# Changes to a minibinder against a bacterial RES domain-containing protein

Target, a bacterial RES domain-containing protein: MVKARRDNRLIDAIEAIEPVVFEGNVWRLVRDGRDPLLCSASGGRWDDGTFDVLYTSTSRSGALEEMRFHLMRGQPIMPSKVKYRMFEIELLLERALRFLDLDALSDVGLNTETFGRLSYEQKNDEYPRTQEIGEVAHFLDFDGLIVPSARSDTNNAVVFCDKVRSLPESTLRDHGLVDWEK

Starting binder: SAERREFKEQVEEVIRERRAGLFDQSEPLTFEVLFELYQQKYGNKYPNFEAFMDMADDAFTQPDLLDAMNDQ

Computed backbone of the complex, before any changes:
């Protein structure tokens, strides 16, 4: 039976987008004690779980705002003993696929009316298309995405870990434990 | 991996059952409470909280796990 068959119109649309070089600092919060450069295929917004990715934010305040939103929306998680640590990564993507805004995402068939505002139970109304975009970009040998953040007015950089040249520890700066009351 | 997918589905089920009233809701759903409920339903597949959280960090992105826990 046909398994995962790619949308030829999406392939053509993404292939027509000129790759960009992204060089800059990106930011990532991880649970204290976790390797901030540990890639995973978790099936997040932009990966369909078939290749390893690293999710980052292009601004420190954007990373904090995104995480605070998730930690505070129902309130209960803040009493947890779990602590988060902020890392800065010097990132080079040599062939990034950049979507400048929601209009650019709409041009490749993403319904942007509710972008980032769906509940966890409703994410199946959005994630299939965003994950398909990520998978096609990976298939076409982009080494990452630069996309609008779902939760802040900044961007996320999604690293395709098997396509990027390297993410050595020397690119990593530890900014310490996050204080959510600041 | 099949283990990661199974774990994700199991955690999602625990969260849904708690929301439906099948578990105590007098305390906030913290990561520690989630671990306790997981153990009640599926046993001691992960020997301690740290092992459970390592698997959770592998099976979910951080935003997705938090959204699942905090979703109304």
């Amino acid at each position: 039976m046909v398994k995962a068959r790619r949308d030829n119109r999406l392939i053509d649309a993404i292939e027509a987008i000129e790759p960009v070089v992204f060089e800059g600092n990106v930011w990532r919060l991880v649970r204290d004690g976790r390797d901030p450069l540990l890639c995973s295929a978790s099936g997040g917004r932009w990966d369909d779980g078939t290749f390893d990715v690293l999710y980052t934010s292009t601004s420190r305040s954007g990373a904090l705002e995104e995480m605070r939103f998730h930690l505070m929306r129902g309130q209960p998680i803040m009493p947890s003993k779990v602590k988060y640590r902020m890392f800065e990564i010097e990132l080079l993507l040599e062939r990034a696929l950049r979507f400048l805004d929601l209009d650019a995402l709409s041009d490749v068939g993403l319904n942007t009316e509710t972008f980032g505002r769906l509940s966890y139970e409703q994410k199946n109304d959005e994630y299939p298309r965003t994950q398909e975009i990520g998978e096609v970009a990976h298939f076409l040998d982009f080494d990452g995405l630069i996309v609008p953040s779902a939760r802040s007015d900044t961007n996320n950089a999604v690293v395709f870990c098997d396509k990027v040249r390297s993410l050595p520890e020397s690119t990593l700066r530890d900014h310490g434990l996050v204080d959510w009351e600041k | 991996s099949a283990e990661r997918r199974e774990f994700k589905e199991q955690v999602e089920e625990v969260i849904r059952e708690r929301r439906a009233g099948l578990f105590d809701q007098s305390e906030p759903l913290t990561f520690e409470v989630l671990f306790e409920l997981y153990q009640q339903k599926y046993g001691n597949k992960y020997p301690n909280f740290e092992a459970f959280m390592d698997m959770a960090d592998d099976a979910f992105t951080q935003p997705d796990l938090l959204d699942a826990m905090n979703d109304q």

All structures and binding effects described here were predicted by computation, and none was measured.

## Step 1: Phe31→Met, Ala59→Pro, Phe60→Val

This variant was predicted to bind far more weakly than the starting design, which remained the incumbent. Binder Phe31, in helix 2, had packed against target Ile77 and Val82, while binder Ala59 and Phe60, in helix 3, only grazed the target. No reliable complex emerged, so the new contacts were unknown. Proline lacks the backbone NH that a helix relies on and may have distorted helix 3.

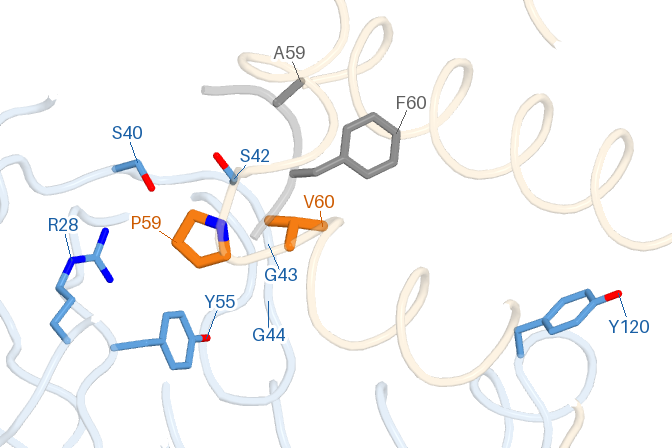
Phe60→Val and Ala59→Pro near target Ser42 and Tyr120, with old side chains gray, new ones orange and target residues blue. These views use one predicted model apiece and draw its polar contacts as dashes; the description keeps to bonds found in a majority of the models.

## Step 2: Lys8→Met, Ala59→Met, Leu66→Gln

Predicted binding was sharply reduced, and the model could not place the variant confidently. Binder Lys8, in helix 1, had hydrogen-bonded to the backbone of target Ser42, which methionine's side chain cannot reproduce. Binder Leu66, in helix 4, had rested against target His70, Leu71 and Ile77, a largely nonpolar patch that probably suited a polar amide poorly.

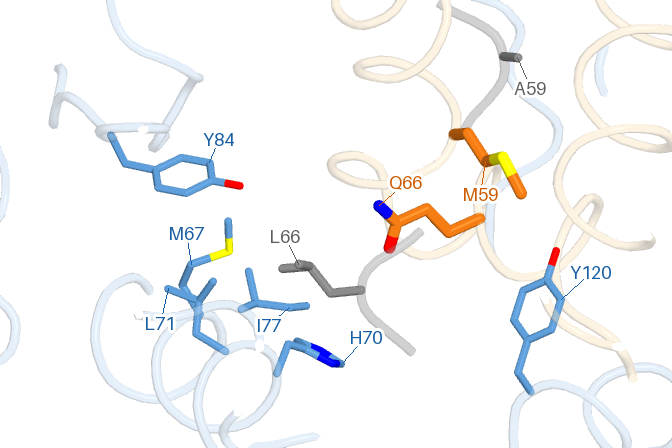
Leu66→Gln and Ala59→Met, overlaid on the earlier pose, with target His70, Leu71 and Ile77.

## Step 3: Arg16→Lys, Glu50→Gln, Phe60→Ser

The variant ranked far lower. It had no dependable pose, and the old contacts did not explain the loss, since all three binder residues had only brushed the target. Removing the large ring of Phe60 might have weakened the binder's own packing.

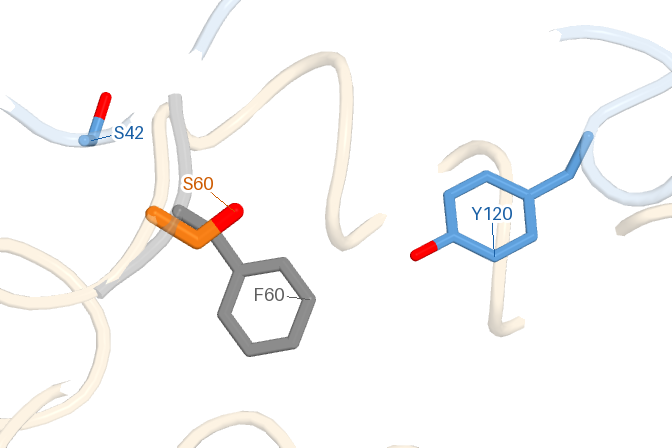
Phe60→Ser beside target Ser42 and Tyr120.

## Step 4: Lys8→Glu, Glu50→Thr, Asp64→Pro

The calculation strongly disfavored these changes and left the binding geometry uncertain. Binder Asp64, early in helix 4, had lain against target Tyr120 and Tyr127 and hydrogen-bonded to the latter. Proline's side chain could not make that bond, nor could glutamate at binder position 8 donate one to the backbone of target Ser42. Either loss may have mattered.

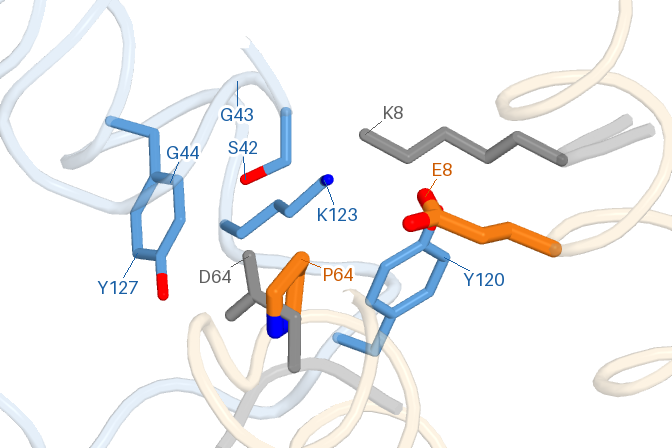
Asp64→Pro and Lys8→Glu with target Ser42, Tyr120 and Tyr127.

## Step 5: Glu50→Tyr, Met53→Ile, Gln62→Lys

Much weaker binding was predicted, with no trustworthy arrangement of the chains. Binder Met53, in helix 3, had packed against target Arg31, and binder Gln62, in helix 4, had touched target Met67 and hydrogen-bonded to the backbone of target Leu29. Exchanging an acid for tyrosine and adding a lysine made the binder more positive, perhaps a poor match for this arginine-rich surface.

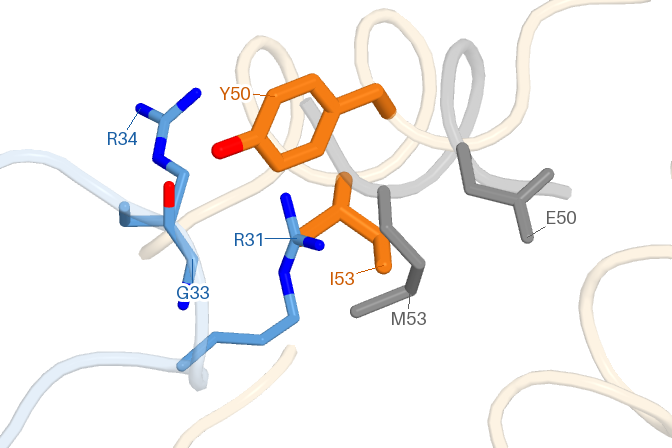
Glu50→Tyr and Met53→Ile, overlaid on the earlier pose, near target Arg31 and Arg34.

## Step 6: Leu29→Ser, Asp54→Trp, Gln62→Ile

This combination ranked far below the incumbent. Binder Asp54, in helix 3, had formed salt bridges with target Arg31 and Arg34, whereas the binder's loop residue Leu29 had scarcely reached target Ile77. A bulky, neutral tryptophan may have fitted badly beside the arginines, but without a credible pose that remained a guess.

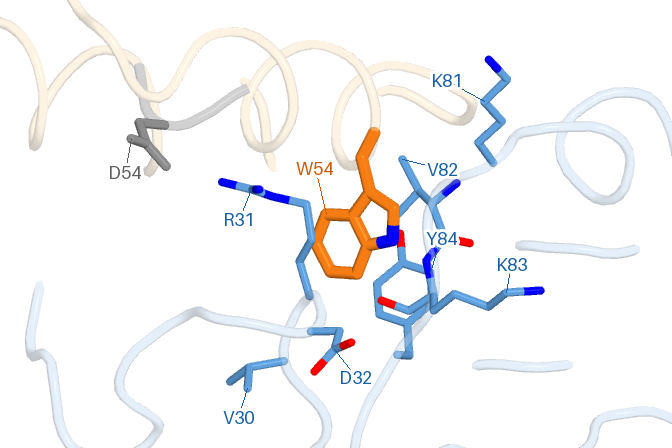
Asp54→Trp, overlaid on the earlier pose, with target Arg31, Val82 and Tyr84.

## Step 7: Leu29→Lys, Phe31→Glu, Leu66→Val

Predicted binding fell steeply, and no convincing complex formed. Binder Phe31 and Leu66 had both packed against target Ile77. Glutamate put a charge where a ring had covered nonpolar surface, and valine has less reach than leucine and a lower preference for helices. Together they plausibly undermined this hydrophobic patch.

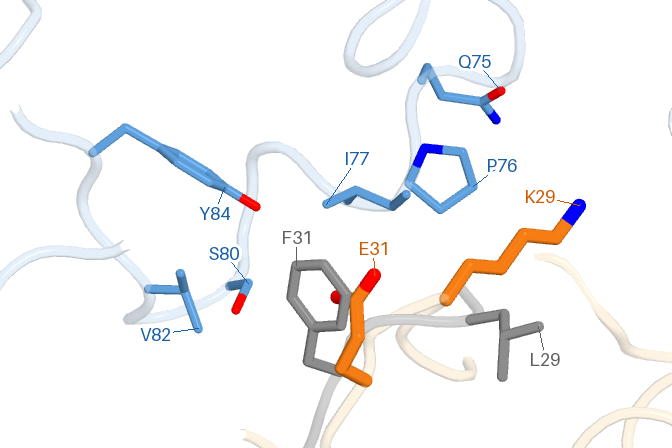
Phe31→Glu and Leu29→Lys, overlaid on the earlier pose, near target Ile77 and Val82.

## Step 8: Asp54→Asn, Asp67→Asn, Asp71→Gly

Predicted binding was essentially unchanged, and the incumbent was kept. Binder Asn54 replaced the salt bridges to target Arg31 and Arg34 with hydrogen bonds. Binder Asn67, in helix 4, gave up a hydrogen bond to target His70 and salt bridges to target Arg73 and Arg151, but hydrogen-bonded to Arg73 and still packed on target Tyr120. Near the binder's tail, Gly71 lost the aspartate's hold on target Arg73 and Ser119 through Glu121.

These charges therefore seemed dispensable as a group. Asparagine, similar in shape to aspartate, could still accept hydrogen bonds from arginine.

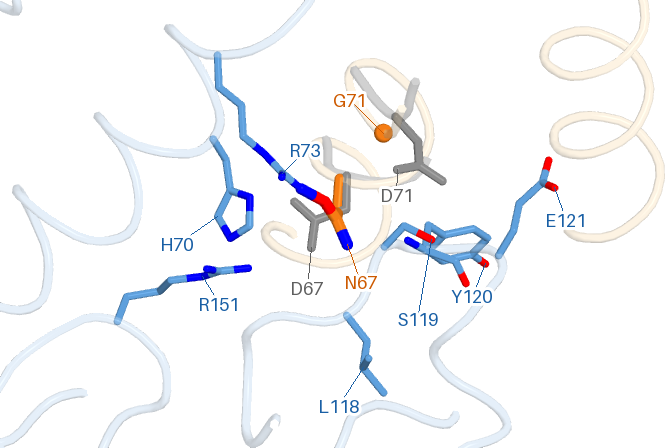
Asp67→Asn and Asp71→Gly with target His70, Arg73, Tyr120 and Arg151.

## Step 9: Arg4→Met, Asp57→Pro, Leu66→Ile

The variant was heavily disfavored by the calculation, which settled on no reliable pose. Binder Arg4, in helix 1, had hydrogen-bonded to the backbone of target Ala41, and binder Asp57 had paired with target Arg31 and Arg34. Proline removed that charge and probably disrupted helix 3, so the milder change at binder position 66 could not be judged separately.

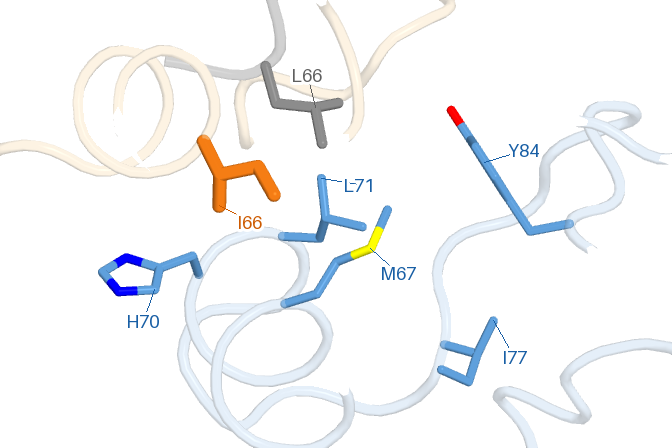
Leu66→Ile beside target His70, Leu71 and Ile77.

## Step 10: Asp57→Gln, Thr61→Gly, Asn70→Arg

This design was predicted to bind more tightly and became the incumbent. Binder Asn70, in helix 4, had hydrogen-bonded to the backbone of target His70 and packed on target Arg73 and Ile77. The longer arginine bonded to the backbone of target Leu71 and Pro76 and lay against target Arg73, Gln75 and Met78, while its own backbone bonded to Gln75. Binder Thr30 and Phe31 also gained contact with target Met78.

Meanwhile, binder Gln57 lost the salt bridges to target Arg31 and Arg34, and Gly61, in a binder loop, gave up packing on target Tyr55. Arginine's ability to donate hydrogen bonds to backbone carbonyls offered the likeliest explanation for the gain, although no variant isolated it.

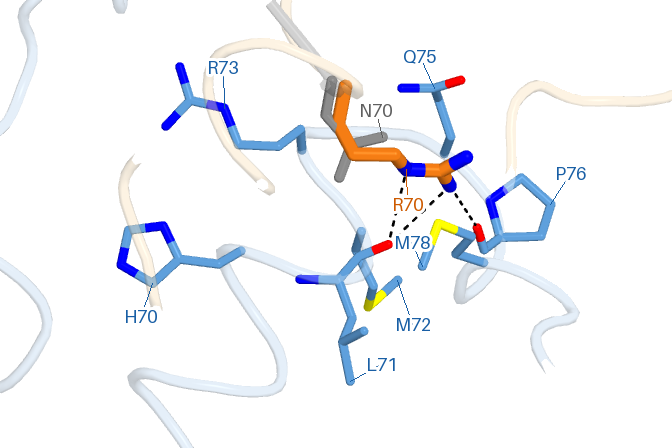
Asn70→Arg with target Leu71, Arg73, Gln75, Pro76 and Met78.

## Step 11: Glu9→Arg, Gln57→Glu, Gln62→Ile

Predicted binding improved over the step 10 design, and these changes were carried into the new incumbent. Where glutamine had made only glancing contact, binder Glu57 restored salt bridges to target Arg31 and Arg34. Binder Ile62 packed against target Met67 as glutamine had, but with a wholly nonpolar side chain. Either could have helped, while binder position 9 had no lasting target contact before or after.

Ile62 had also appeared in step 6, on a different background, which showed how little a combined loss revealed about each change.

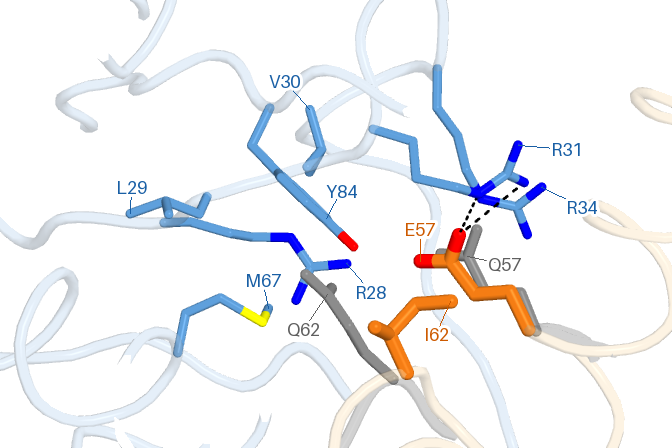
Gln57→Glu and Gln62→Ile with target Arg31, Arg34 and Met67.

## Step 12: Glu12→Leu, Glu50→Asn, Phe60→Tyr

The variant ranked far lower than the step 11 incumbent. In helix 1, binder Leu12 still packed on target Tyr120 but lost glutamate's hydrogen bond to it. Binder Glu50 had by now formed a salt bridge with target Arg31, which asparagine reduced to a hydrogen bond. Binder Tyr60 packed on target Tyr120 just as phenylalanine had. The weakened polar contacts may have contributed, but they did not clearly explain so large a drop.

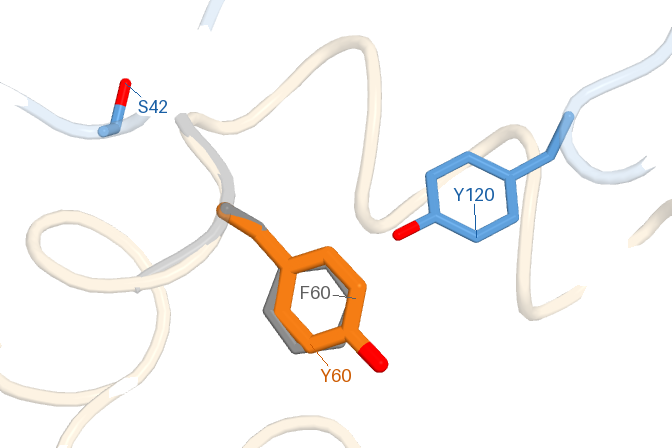
Phe60→Tyr beside target Ser42 and Tyr120.

## Step 13: Asp54→Tyr, Ile62→Met, Arg70→Ser

These changes greatly reduced predicted binding. Binder Ser70 touched only target Arg73, losing the arginine's hydrogen bonds to the target backbone. Binder Tyr54 traded the salt bridges to target Arg31 and Arg34 for a hydrogen bond to the backbone of target Gly33, while binder Met62 kept the contact with target Met67. Since asparagine had been tolerated at position 54 in step 8, any harm from tyrosine probably involved its bulk more than its neutrality.

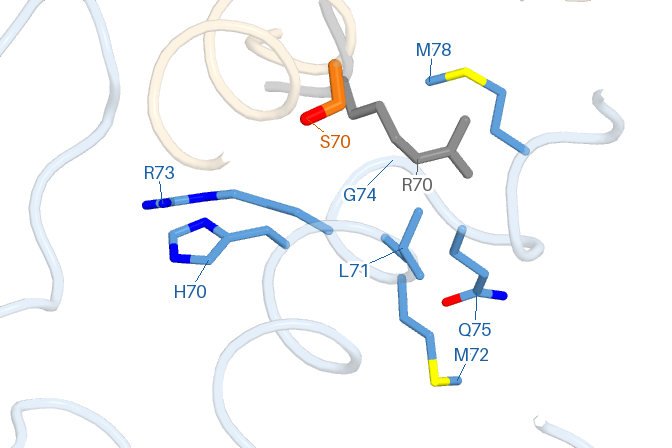
Arg70→Ser with target Leu71, Arg73, Gln75 and Met78.

## Step 14: Met53→Leu, Glu57→Phe, Arg70→Phe

The calculation placed this variant far below the incumbent and could not position it with confidence. Binder Met53 had packed on target Arg31, Glu57 had paired with target Arg31 and Arg34, and binder Arg70 had bonded to the target backbone. Phenylalanine offered bulk with neither charge nor hydrogen-bonding groups, a likely mismatch at both polar sites.

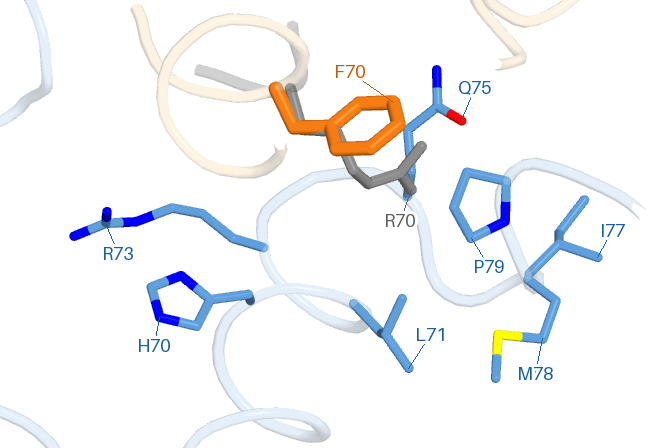
Arg70→Phe near target Leu71, Arg73, Gln75 and Met78.

## Step 15: Phe31→Tyr, Gly61→Leu, Leu66→Tyr

The variant was predicted to bind much more weakly, leaving the incumbent in place. Binder Tyr66 kept contact with target His70 but lost leucine's packing on target Leu71 and Met78. Binder Tyr31 retained target Val82 but shifted from target Met78 to Pro79. Binder Leu61 gained packing against target Gly44 and Tyr55, yet the larger, more polar tyrosines may have fitted the hydrophobic patch too poorly for that to compensate.

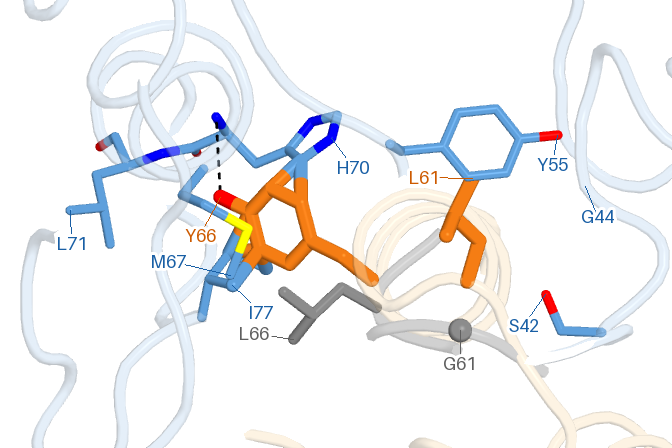
Leu66→Tyr and Gly61→Leu with target Gly44, Tyr55, His70 and Leu71.

## The resulting design

The best design came from step 11. It ranked higher than the start, had a confidently predicted interface, and carried Glu9→Arg, Asp57→Glu, Thr61→Gly, Gln62→Ile and Asn70→Arg.

Final binder: SAERREFKRQVEEVIRERRAGLFDQSEPLTFEVLFELYQQKYGNKYPNFEAFMDMAEDAFGIPDLLDAMRDQ

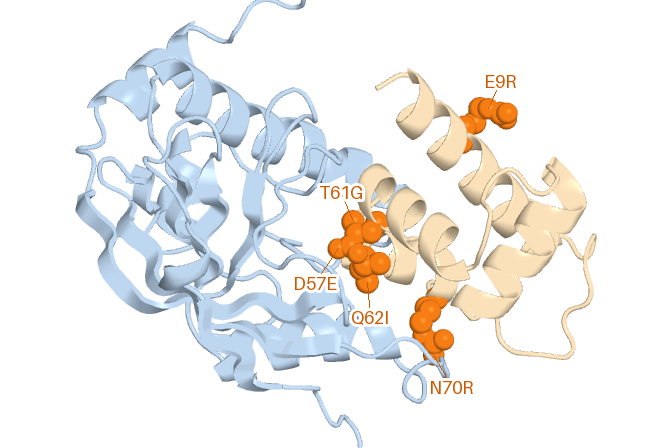
The final complex, with the target pale blue, the binder pale orange and side chains differing from the start as orange spheres.

## What the predictions favored at this target

The predictions favored a nonpolar center, with binder Phe31, Phe49, Ile62 and Leu66 covering target Met67, Leu71, Met78 and Val82. Beside it, they favored a long hydrogen-bond donor, binder Arg70, reaching the target backbone at Leu71 and Pro76.

Target Arg31 and Arg34 were best matched by acids along helix 3, at binder positions 50, 54, 57 and 58, although amides at 54 or 57 were tolerated in some combinations. Binder Glu12, Phe60, Asp64 and Asp67 held the region around target Tyr120 and Tyr127, while binder Glu32 bonded to target Ser80.

The calculation disfavored variants with prolines in helices, polar replacements for binder Phe31 or Leu66, aromatic rings at binder positions 54 or 57, or serine or phenylalanine in place of binder Arg70. Because every step combined changes, each preference for a single position remained an inference.